A tyrosine on one strand of the target lies where all three binding loops of a nanobody meet. The target is a ChsH2 C-terminal OB-fold domain-containing protein from unclassified Peptococcaceae, and the binder is a 114-residue nanobody. All the structures and effects described here come from computation, with no experiment behind them.

The target sequence: MECGKKTVPLREELWTASGDQAGLIGSGCTLCGEIFFPKKKSAFCPHCQHEGLQDATLGSRGRITTFTMVHQQPAGGFYKGPVPYAYGVVQLPDGVNVETLFTGCRPDEIRTGLEARLAIEKLYEEDDGTEVLTYKFVPTV

The starting nanobody: QVQLQESGGGLVQAGGSLRLSCAASGSSISLSWVGWYRQAPGKQREFVAISFLIPEKYAGSVKGRFTISRDNAKNTVYLQMNSLEPEDTAVYYCNVQKGDDEYWGQGTQVTVSA

Structure prediction before any mutation:
């Protein structure tokens, strides 16, 4: 009998499928140079309307520009980690802002300006035990 | 201090489609959990769909038929409902959780006739 847990990403094409070297997948416009996360399905740039939006691999490190501490589990049941928890924005060197959960530290250690690195972690489990993974960022504290 | 106003409900035949909108005012819905819930007569309010940042999750009964989306520039959350069934008849509520604060709309009626 197989006893291992199945894991799936929250959504396809959010990050590269490389263990320690994972990076987020976004889109970049070949004309105006704007970068977007997550990857857009359309080839048309949301900023300049040029039909030249292409996949871009984004970095795995950035800086925390804002965060919020939350003391209650959100409705809907898909975040089942501890409370309090934090979420906010990490700005990558590409200039793109990534909205993310924070992990790997106590929430009271988070402050704006800290560097943070990408991590892939469980967000929730389905009723059949399947683990659903998402991107998060780990502040350097 | 977020106020939510739903619209787009109504009467539709089975197999039809509706698009619900939830206009937010008072604060941005960026960095917020946004979701849709529904309540049929005589039942408890139930989860339909939620989106946080990127993640999206759907109730099993609507997966593949409903799509949550948002337009942060318009400060609006949407629910596209396709292949509607009479069992989808309910009042649909928009929900936004920003930090520890939670906001609900007044609801919009969706009625799916056989």
């Amino acid at each position: 009998m197989e006893c291992g847990k199945k894991t799936v990403p929250l959504r396809e094409e959010l990050w590269t499928a490389s263990g320690d070297q994972a990076g987020l997948i976004g889109s970049g416009c070949t004309l105006c140079g704007e970068i977007f996360f997550p990857k857009k399905k359309s080839a048309f740039c949301p900023h300049c309307q040029h039909e030249g939006l292409q996949d871009a691999t984004l970095g795995s490190r950035g800086r925390i520009t804002t965060f919020t501490m939350v003391h209650q589990q959100p409705a809907g049941g898909f975040y089942k980690g501890p409370v309090p928890y934090a979420y906010g924005v990490v700005q990558l060197p590409d200039g793109v802002n990534v909205e993310t959960l924070f992990t790997g530290c106590r929430p009271d250690e988070i402050r704006t300006g800290l560097e943070a690195r990408l991590a892939i972690e469980k967000l929730y489990e389905e009723d059949d035990g399947t683990e659903v993974l998402t991107y998060k960022f780990v502040p350097t504290v | 201090q977020v106020q939510l106003q739903e619209s787009g409900g109504g009467l539709v035949q089975a197999g039809g489609s509706l698009r619900l909108s939830c206009a937010a005012s008072g604060s941005s819905i960026s960095l917020s959990w946004v979701g849709w819930y529904r309540q049929a007569p005589g039942k408890q309010r139930e989860f339909v769909a939620i989106s946080f940042l990127i993640p999206e999750k759907y109730a099993g009964s609507v997966k593949g038929r409903f799509t949550i989306s948002r337009d942060n520039a318009k400060n609006t959350v949407y629910l596209q409902m396709n292949s509607l069934e009479p069992e989808d008849t309910a009042v649909y509520y928009c929900n936004v959780q920003k930090g520890d604060d939670e906001y609900w709309g007044q609801g919009t009626q969706v009625t799916v006739s056989a």

Residues are numbered sequentially along each chain, without an antibody numbering scheme. The tyrosine is the target's Y87, which the binder reaches with L31 in CDR1, F52 in CDR2 and G99 in CDR3. Each mutant is built from the best design so far, the incumbent, and compared with it.

## S32->A and P55->M

The first mutant combines S32->A in CDR1 with P55->M in CDR2. S32 has no steady contact with the target, while P55 rests against the target's L10, F78 and L123.

Next to the starting design, this mutant is predicted to bind better, and it becomes the incumbent with both mutations. A32 still makes no steady contact. M55 keeps the proline's partners and also reaches the target's L101, while the neighbouring binder residue I54 trades target F37 for L10. A longer, flexible side chain plausibly fills this greasy patch more fully, though the alanine could be contributing indirectly.

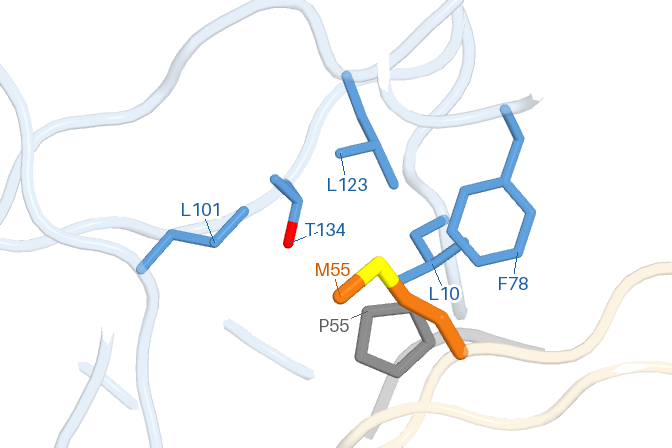
P55->M near target L10, F78, L101 and L123, with the old side chain in gray, the new one in orange and the target's residues in blue. Dashes in these pictures mark polar contacts in a single prediction; the discussion ignores those that don't recur across predictions.

## M55->Y and G99->M

Next come M55->Y, in that same patch, and G99->M in CDR3. G99 forms a backbone hydrogen bond with the target's Y87.

Put simply, the pair makes the binder stick less tightly in the model, so the incumbent stays. Y55 retains the methionine's contacts and adds a hydrogen bond to target T134. M99 touches target T68, but the bond to Y87 is gone. That loss may outweigh the additions, or the rigid ring may fit less comfortably than methionine.

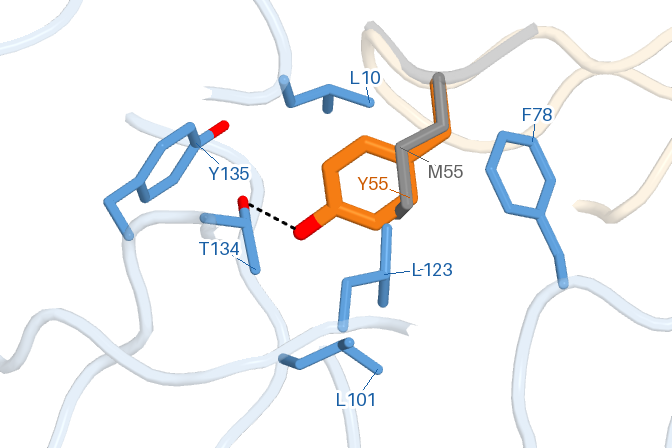
M55->Y among target L10, F78, L101, L123, T134 and Y135.

## L31->W and I50->L

This mutant carries L31->W and, in CDR2, I50->L. L31 lies against the target's Y87, V89 and E99, and its backbone hydrogen bonds to Y87. I50 leans on target F78.

The computed outcome is a decline in binding, and neither mutation is kept. L50 still meets F78. W31 preserves the leucine's contacts, extends to target T66 and G88, and hydrogen bonds to E99. These contacts don't explain the decline, and either mutation could be responsible.

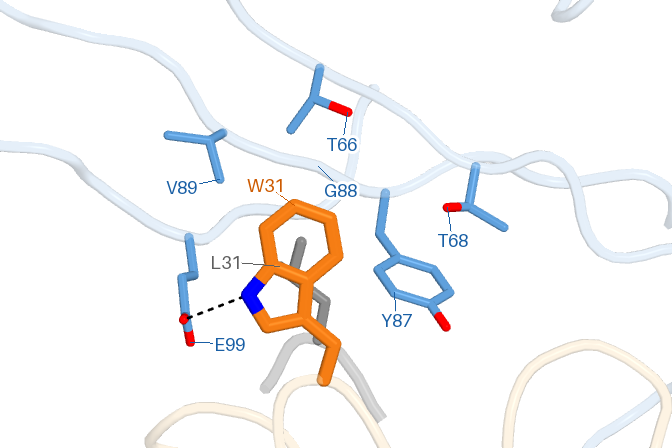
L31->W beside target T66, Y87, G88, V89 and E99.

## L31->F and F52->Q

Here L31->F is paired with F52->Q. Both original residues touch the target's Y87, with L31 also covering V89 and E99, and F52 also covering L101.

The mutant shows far poorer predicted binding and is dropped. It yields no reliable model of the complex, so there are no new contacts to read. Changing two of Y87's neighbours at once, one to a bulkier residue and one to a polar residue, may remove too much of what positions the binder.

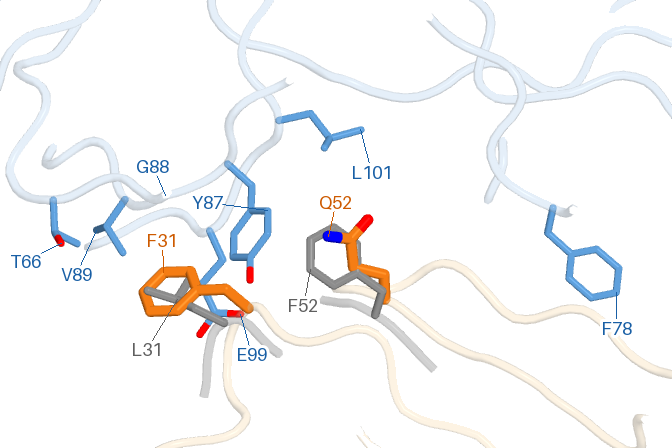
L31->F and F52->Q, with target F78, Y87, V89, E99 and L101.

## L31->M

L31->M is a lone mutation, replacing the branched side chain that sits on target Y87, V89 and E99 with an unbranched one.

Built from the incumbent, this mutant is predicted to be neither stronger nor weaker, and leucine stays. M31 holds the backbone bond to Y87 and touches the same residues, plus G88. A nonpolar side chain of similar size seems to do the same job.

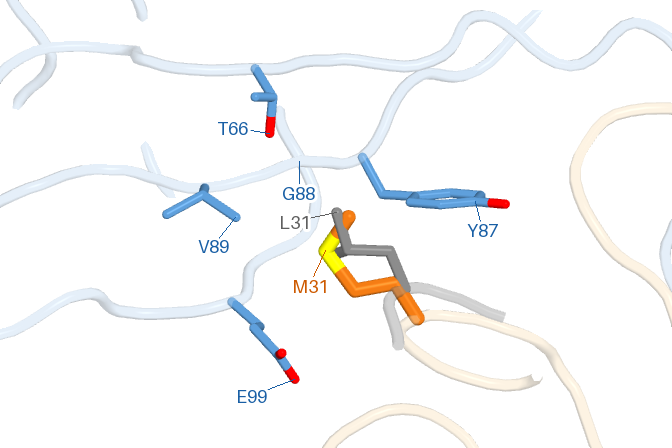
L31->M against target Y87, G88, V89 and E99.

## I54->L

I54->L moves a side-chain branch in CDR2. I54 nestles among the target's L10, L14, P38 and Y135, with a backbone hydrogen bond to R11.

Next to the incumbent, the mutant is predicted to bind better, and it takes over. L54 keeps the bond and the contacts with L14, P38 and Y135, and now leans on R11 instead of L10. Nearby, the binder's M55 gains target Y124, and its K57 forms a salt bridge with target E126. Branching farther from the backbone may let the whole loop settle more snugly.

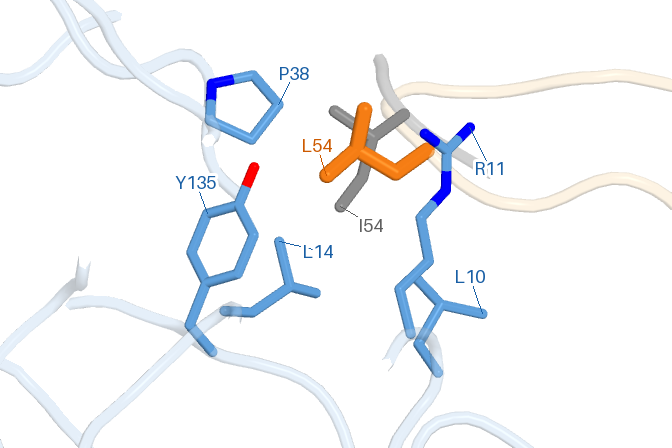
I54->L among target L10, R11, L14, P38 and Y135.

## D100->G

D100->G removes a side chain from CDR3. The aspartate lies against the target's V70 and H71, and hydrogen bonds to the H71 side chain and the backbone of H71 and Q72.

The mutation is expected to loosen the binder's grip, so D100 remains. G100 only grazes V70 and Q72. Elsewhere, binder S30 gains a hydrogen bond to target E99, but W33 loses its bond to target Y85 and K57 loses touch with target Y124. The aspartate probably anchors CDR3 through polar bonds that glycine cannot supply.

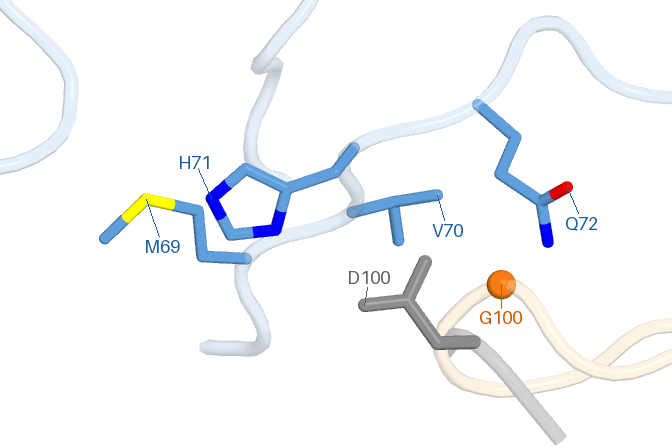
D100->G next to target M69, V70, H71 and Q72.

## F52->Y

F52->Y adds a hydroxyl to the binder ring that spans the target's Y87 and L101.

The modelled result is weaker binding, and the phenylalanine stays. Y52 touches L101 but no longer Y87, and the binder's W33 again loses its bond to target Y85. Gains elsewhere, including a salt bridge from binder E56 to target R11, do not compensate. The likely problem is that the hydroxyl shifts the ring in a spot that suits a purely nonpolar group.

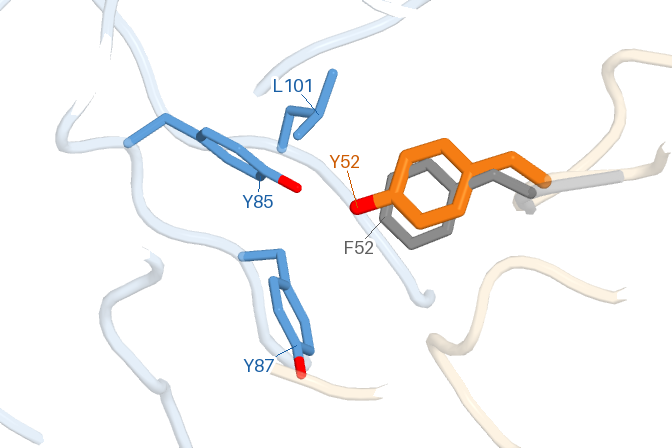
F52->Y with target Y85, Y87 and L101.

## S30->M and F52->M

This mutant introduces methionine in both CDR1 and CDR2, through S30->M and F52->M. S30 just brushes the target's E99, while F52 bridges Y87 and L101.

It shows poorer computed binding and is set aside. M30 makes fuller contact with E99. M52 keeps Y87 but lets go of L101, and the binder's G99 loses its backbone bond to Y87. Methionine may lack the breadth to cover both partners, though a cost from M30 cannot be excluded.

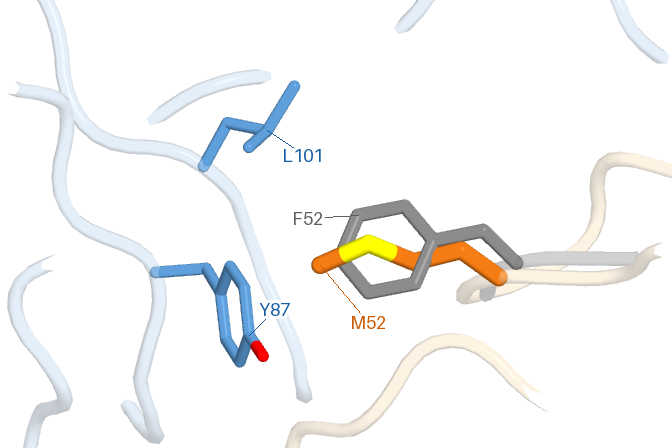
F52->M beside target Y87 and L101.

## L31->Y

L31->Y tests an aromatic ring at this position with no accompanying mutation. In the incumbent, L31 contacts the target's Y87, G88, V89 and E99.

The mutant is the weaker binder by prediction, so L31 is retained. Y31 keeps the backbone bond to Y87 and every partner except G88, a small difference that explains little alone. Still, methionine is tolerated here while every mutant with a ring at this position falls behind, which suggests a preference for a moderate, aliphatic side chain.

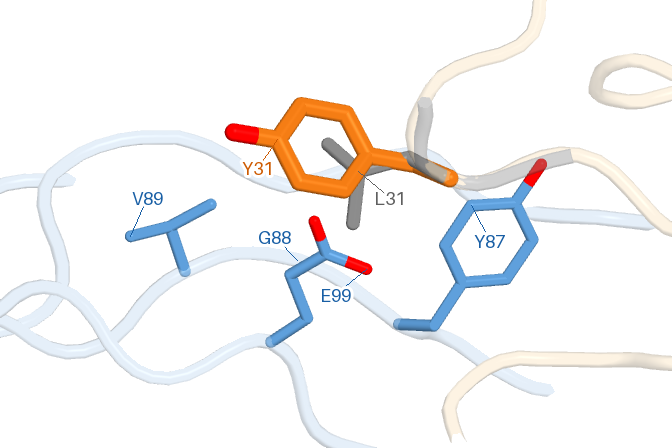
L31->Y against target Y87, G88, V89 and E99.

## F52->R and L53->A

F52->R and L53->A alter adjacent CDR2 residues. F52 sits on the target's Y87 and L101, and L53 on its E99 and T100.

Compared with the incumbent, the mutant is predicted to bind far worse, and it is discarded. R52 touches Y87 and hydrogen bonds to target Y85 but leaves L101, while A53 reaches only E99. The disturbance spreads to CDR1, where L31 loses both V89 and its bond to Y87, and W33 loses target Y79. Placing a charge in a nonpolar spot while trimming its neighbour probably unsettles the centre of the interface.

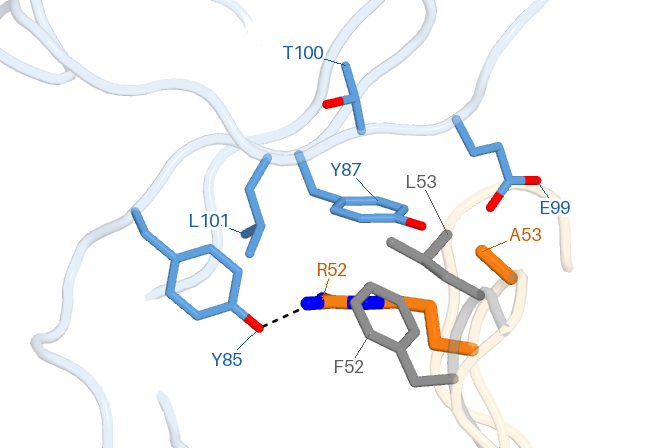
F52->R and L53->A, with target Y85, Y87, E99, T100 and L101.

## K57->R and Q97->L

This mutant joins K57->R in CDR2 to Q97->L in CDR3. K57 touches the target's F78 and Y124 and forms the salt bridge with E126. Q97 touches target P74 and hydrogen bonds to the backbone of A75.

Together, the mutations tighten predicted binding, and both enter the new incumbent. R57 gives up the salt bridge, stays on Y124 and hydrogen bonds to the backbone of F78. L97 loses the bond to A75 but lies against Q72 as well as P74, and binder D100 adds a backbone bond to Q72. Either substitution, or both, may seat the binder better along this target loop.

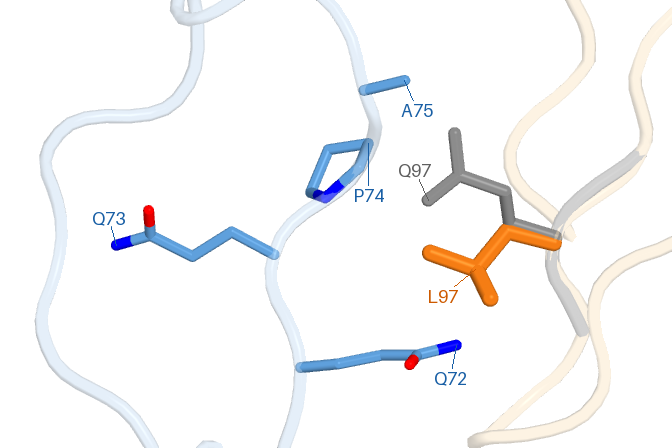
Q97->L along target Q72, Q73, P74 and A75.

## L54->P and D100->A

L54->P and D100->A affect separate parts of the site. L54 contacts the target's L14, P38 and Y135, while D100 holds its hydrogen bonds to H71 and Q72.

The predicted outcome is a steep decline, and the incumbent stands. P54 retains the leucine's partners and adds R11. A100 keeps only a contact with H71 and a backbone bond to Q72. Binder L53 gains a backbone bond to target Y87, but L31 and G99 both lose theirs. Losing the aspartate probably hurts, as it does with glycine, and proline may add to the damage by reshaping CDR2.

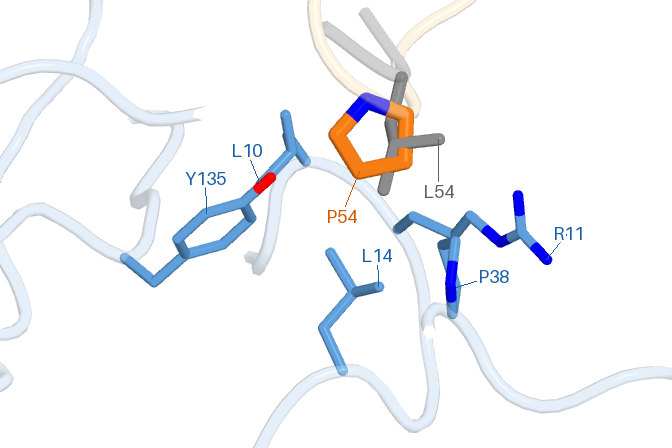
L54->P among target L10, R11, L14, P38 and Y135.

## M55->G and R57->K

M55->G removes a side chain that now touches the target's L10, L123 and Y124. R57->K restores lysine where arginine contacts Y124 and bonds to the backbone of F78.

The mutant shows poorer modelled binding, and neither mutation is carried forward. G55 merely skims L10 and F78. K57 bonds to the backbone of target G76 and touches G77, F78 and Y124, while binder Y37 loses a hydrogen bond to target A75. The emptied hydrophobic patch is a plausible cause, but the lysine may share the blame.

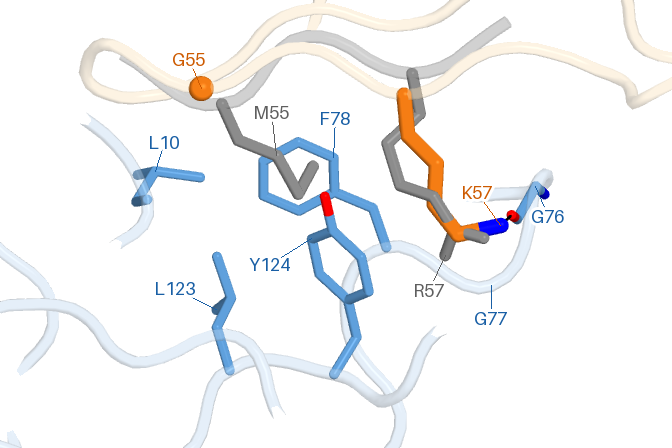
R57->K and M55->G, with target L10, G76, G77, F78, L123 and Y124.

## E56->D

E56->D shortens an acidic CDR2 side chain that has only a glancing contact with the target's Y124.

The mutant is predicted to bind about as well as the incumbent, so E56 stays. D56 makes an equally faint contact, now with target R11. Neither acid appears to carry much of the interface in this design.

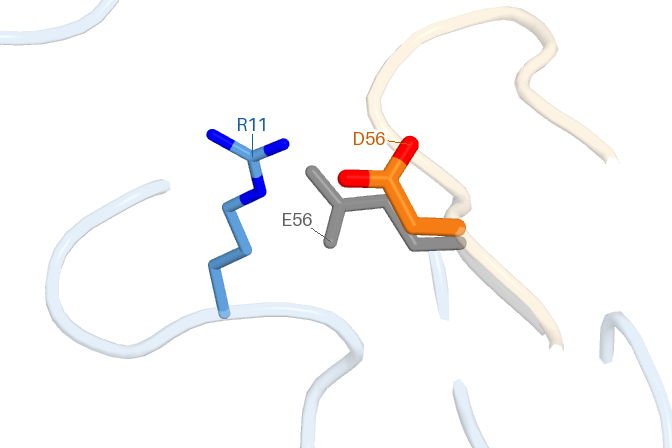
E56->D near target R11.

## What this target wants

The best design carries S32->A, I54->L, P55->M, K57->R and Q97->L. It is predicted to bind far better than the starting nanobody, with a confidently modelled interface.

Its sequence: QVQLQESGGGLVQAGGSLRLSCAASGSSISLAWVGWYRQAPGKQREFVAISFLLMERYAGSVKGRFTISRDNAKNTVYLQMNSLEPEDTAVYYCNVLKGDDEYWGQGTQVTVSA

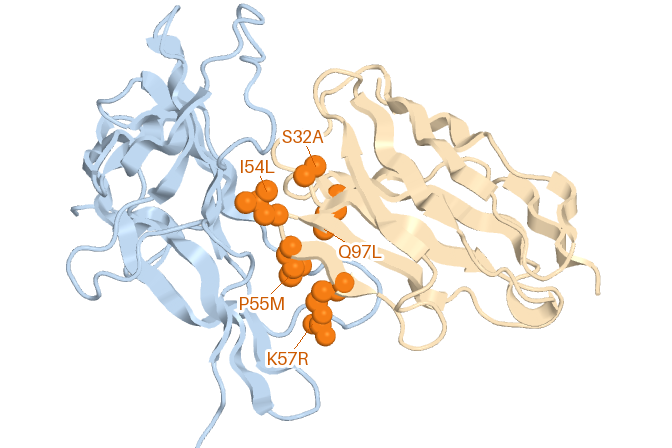
The whole final complex, with the target in pale blue, the binder in pale orange and the side chains that differ from the start as orange spheres.

The predictions favor a binder that surrounds the target's Y87. That means a medium aliphatic side chain, leucine or methionine, at binder position 31, phenylalanine at 52 to span Y87 and L101, and backbone hydrogen bonds from L31 and G99. Beside them, L53 covers target E99, T100 and L101, while W33, F47 and I50 gather around target F78, although none of these is tested alone.

Along the rest of CDR2, the models favor leucine at 54 against target L14, P38 and Y135, and methionine at 55 against L10, L123 and Y124. Arginine at 57 and leucine at 97 are favored as a pair, while position 56 accepts either acid. The clearest polar requirement is aspartate at 100, bonding to target H71 and Q72.

The predictions argue against rings at 31, replacing F52 even with tyrosine, and stripping the side chain from 100. Proline at 54 and glycine or tyrosine at 55 also look unfavorable, though each is seen only alongside another mutation. Extra contacts alone do not ensure better predicted binding, and every mutant that gives up the L31 or G99 bond to Y87 falls behind.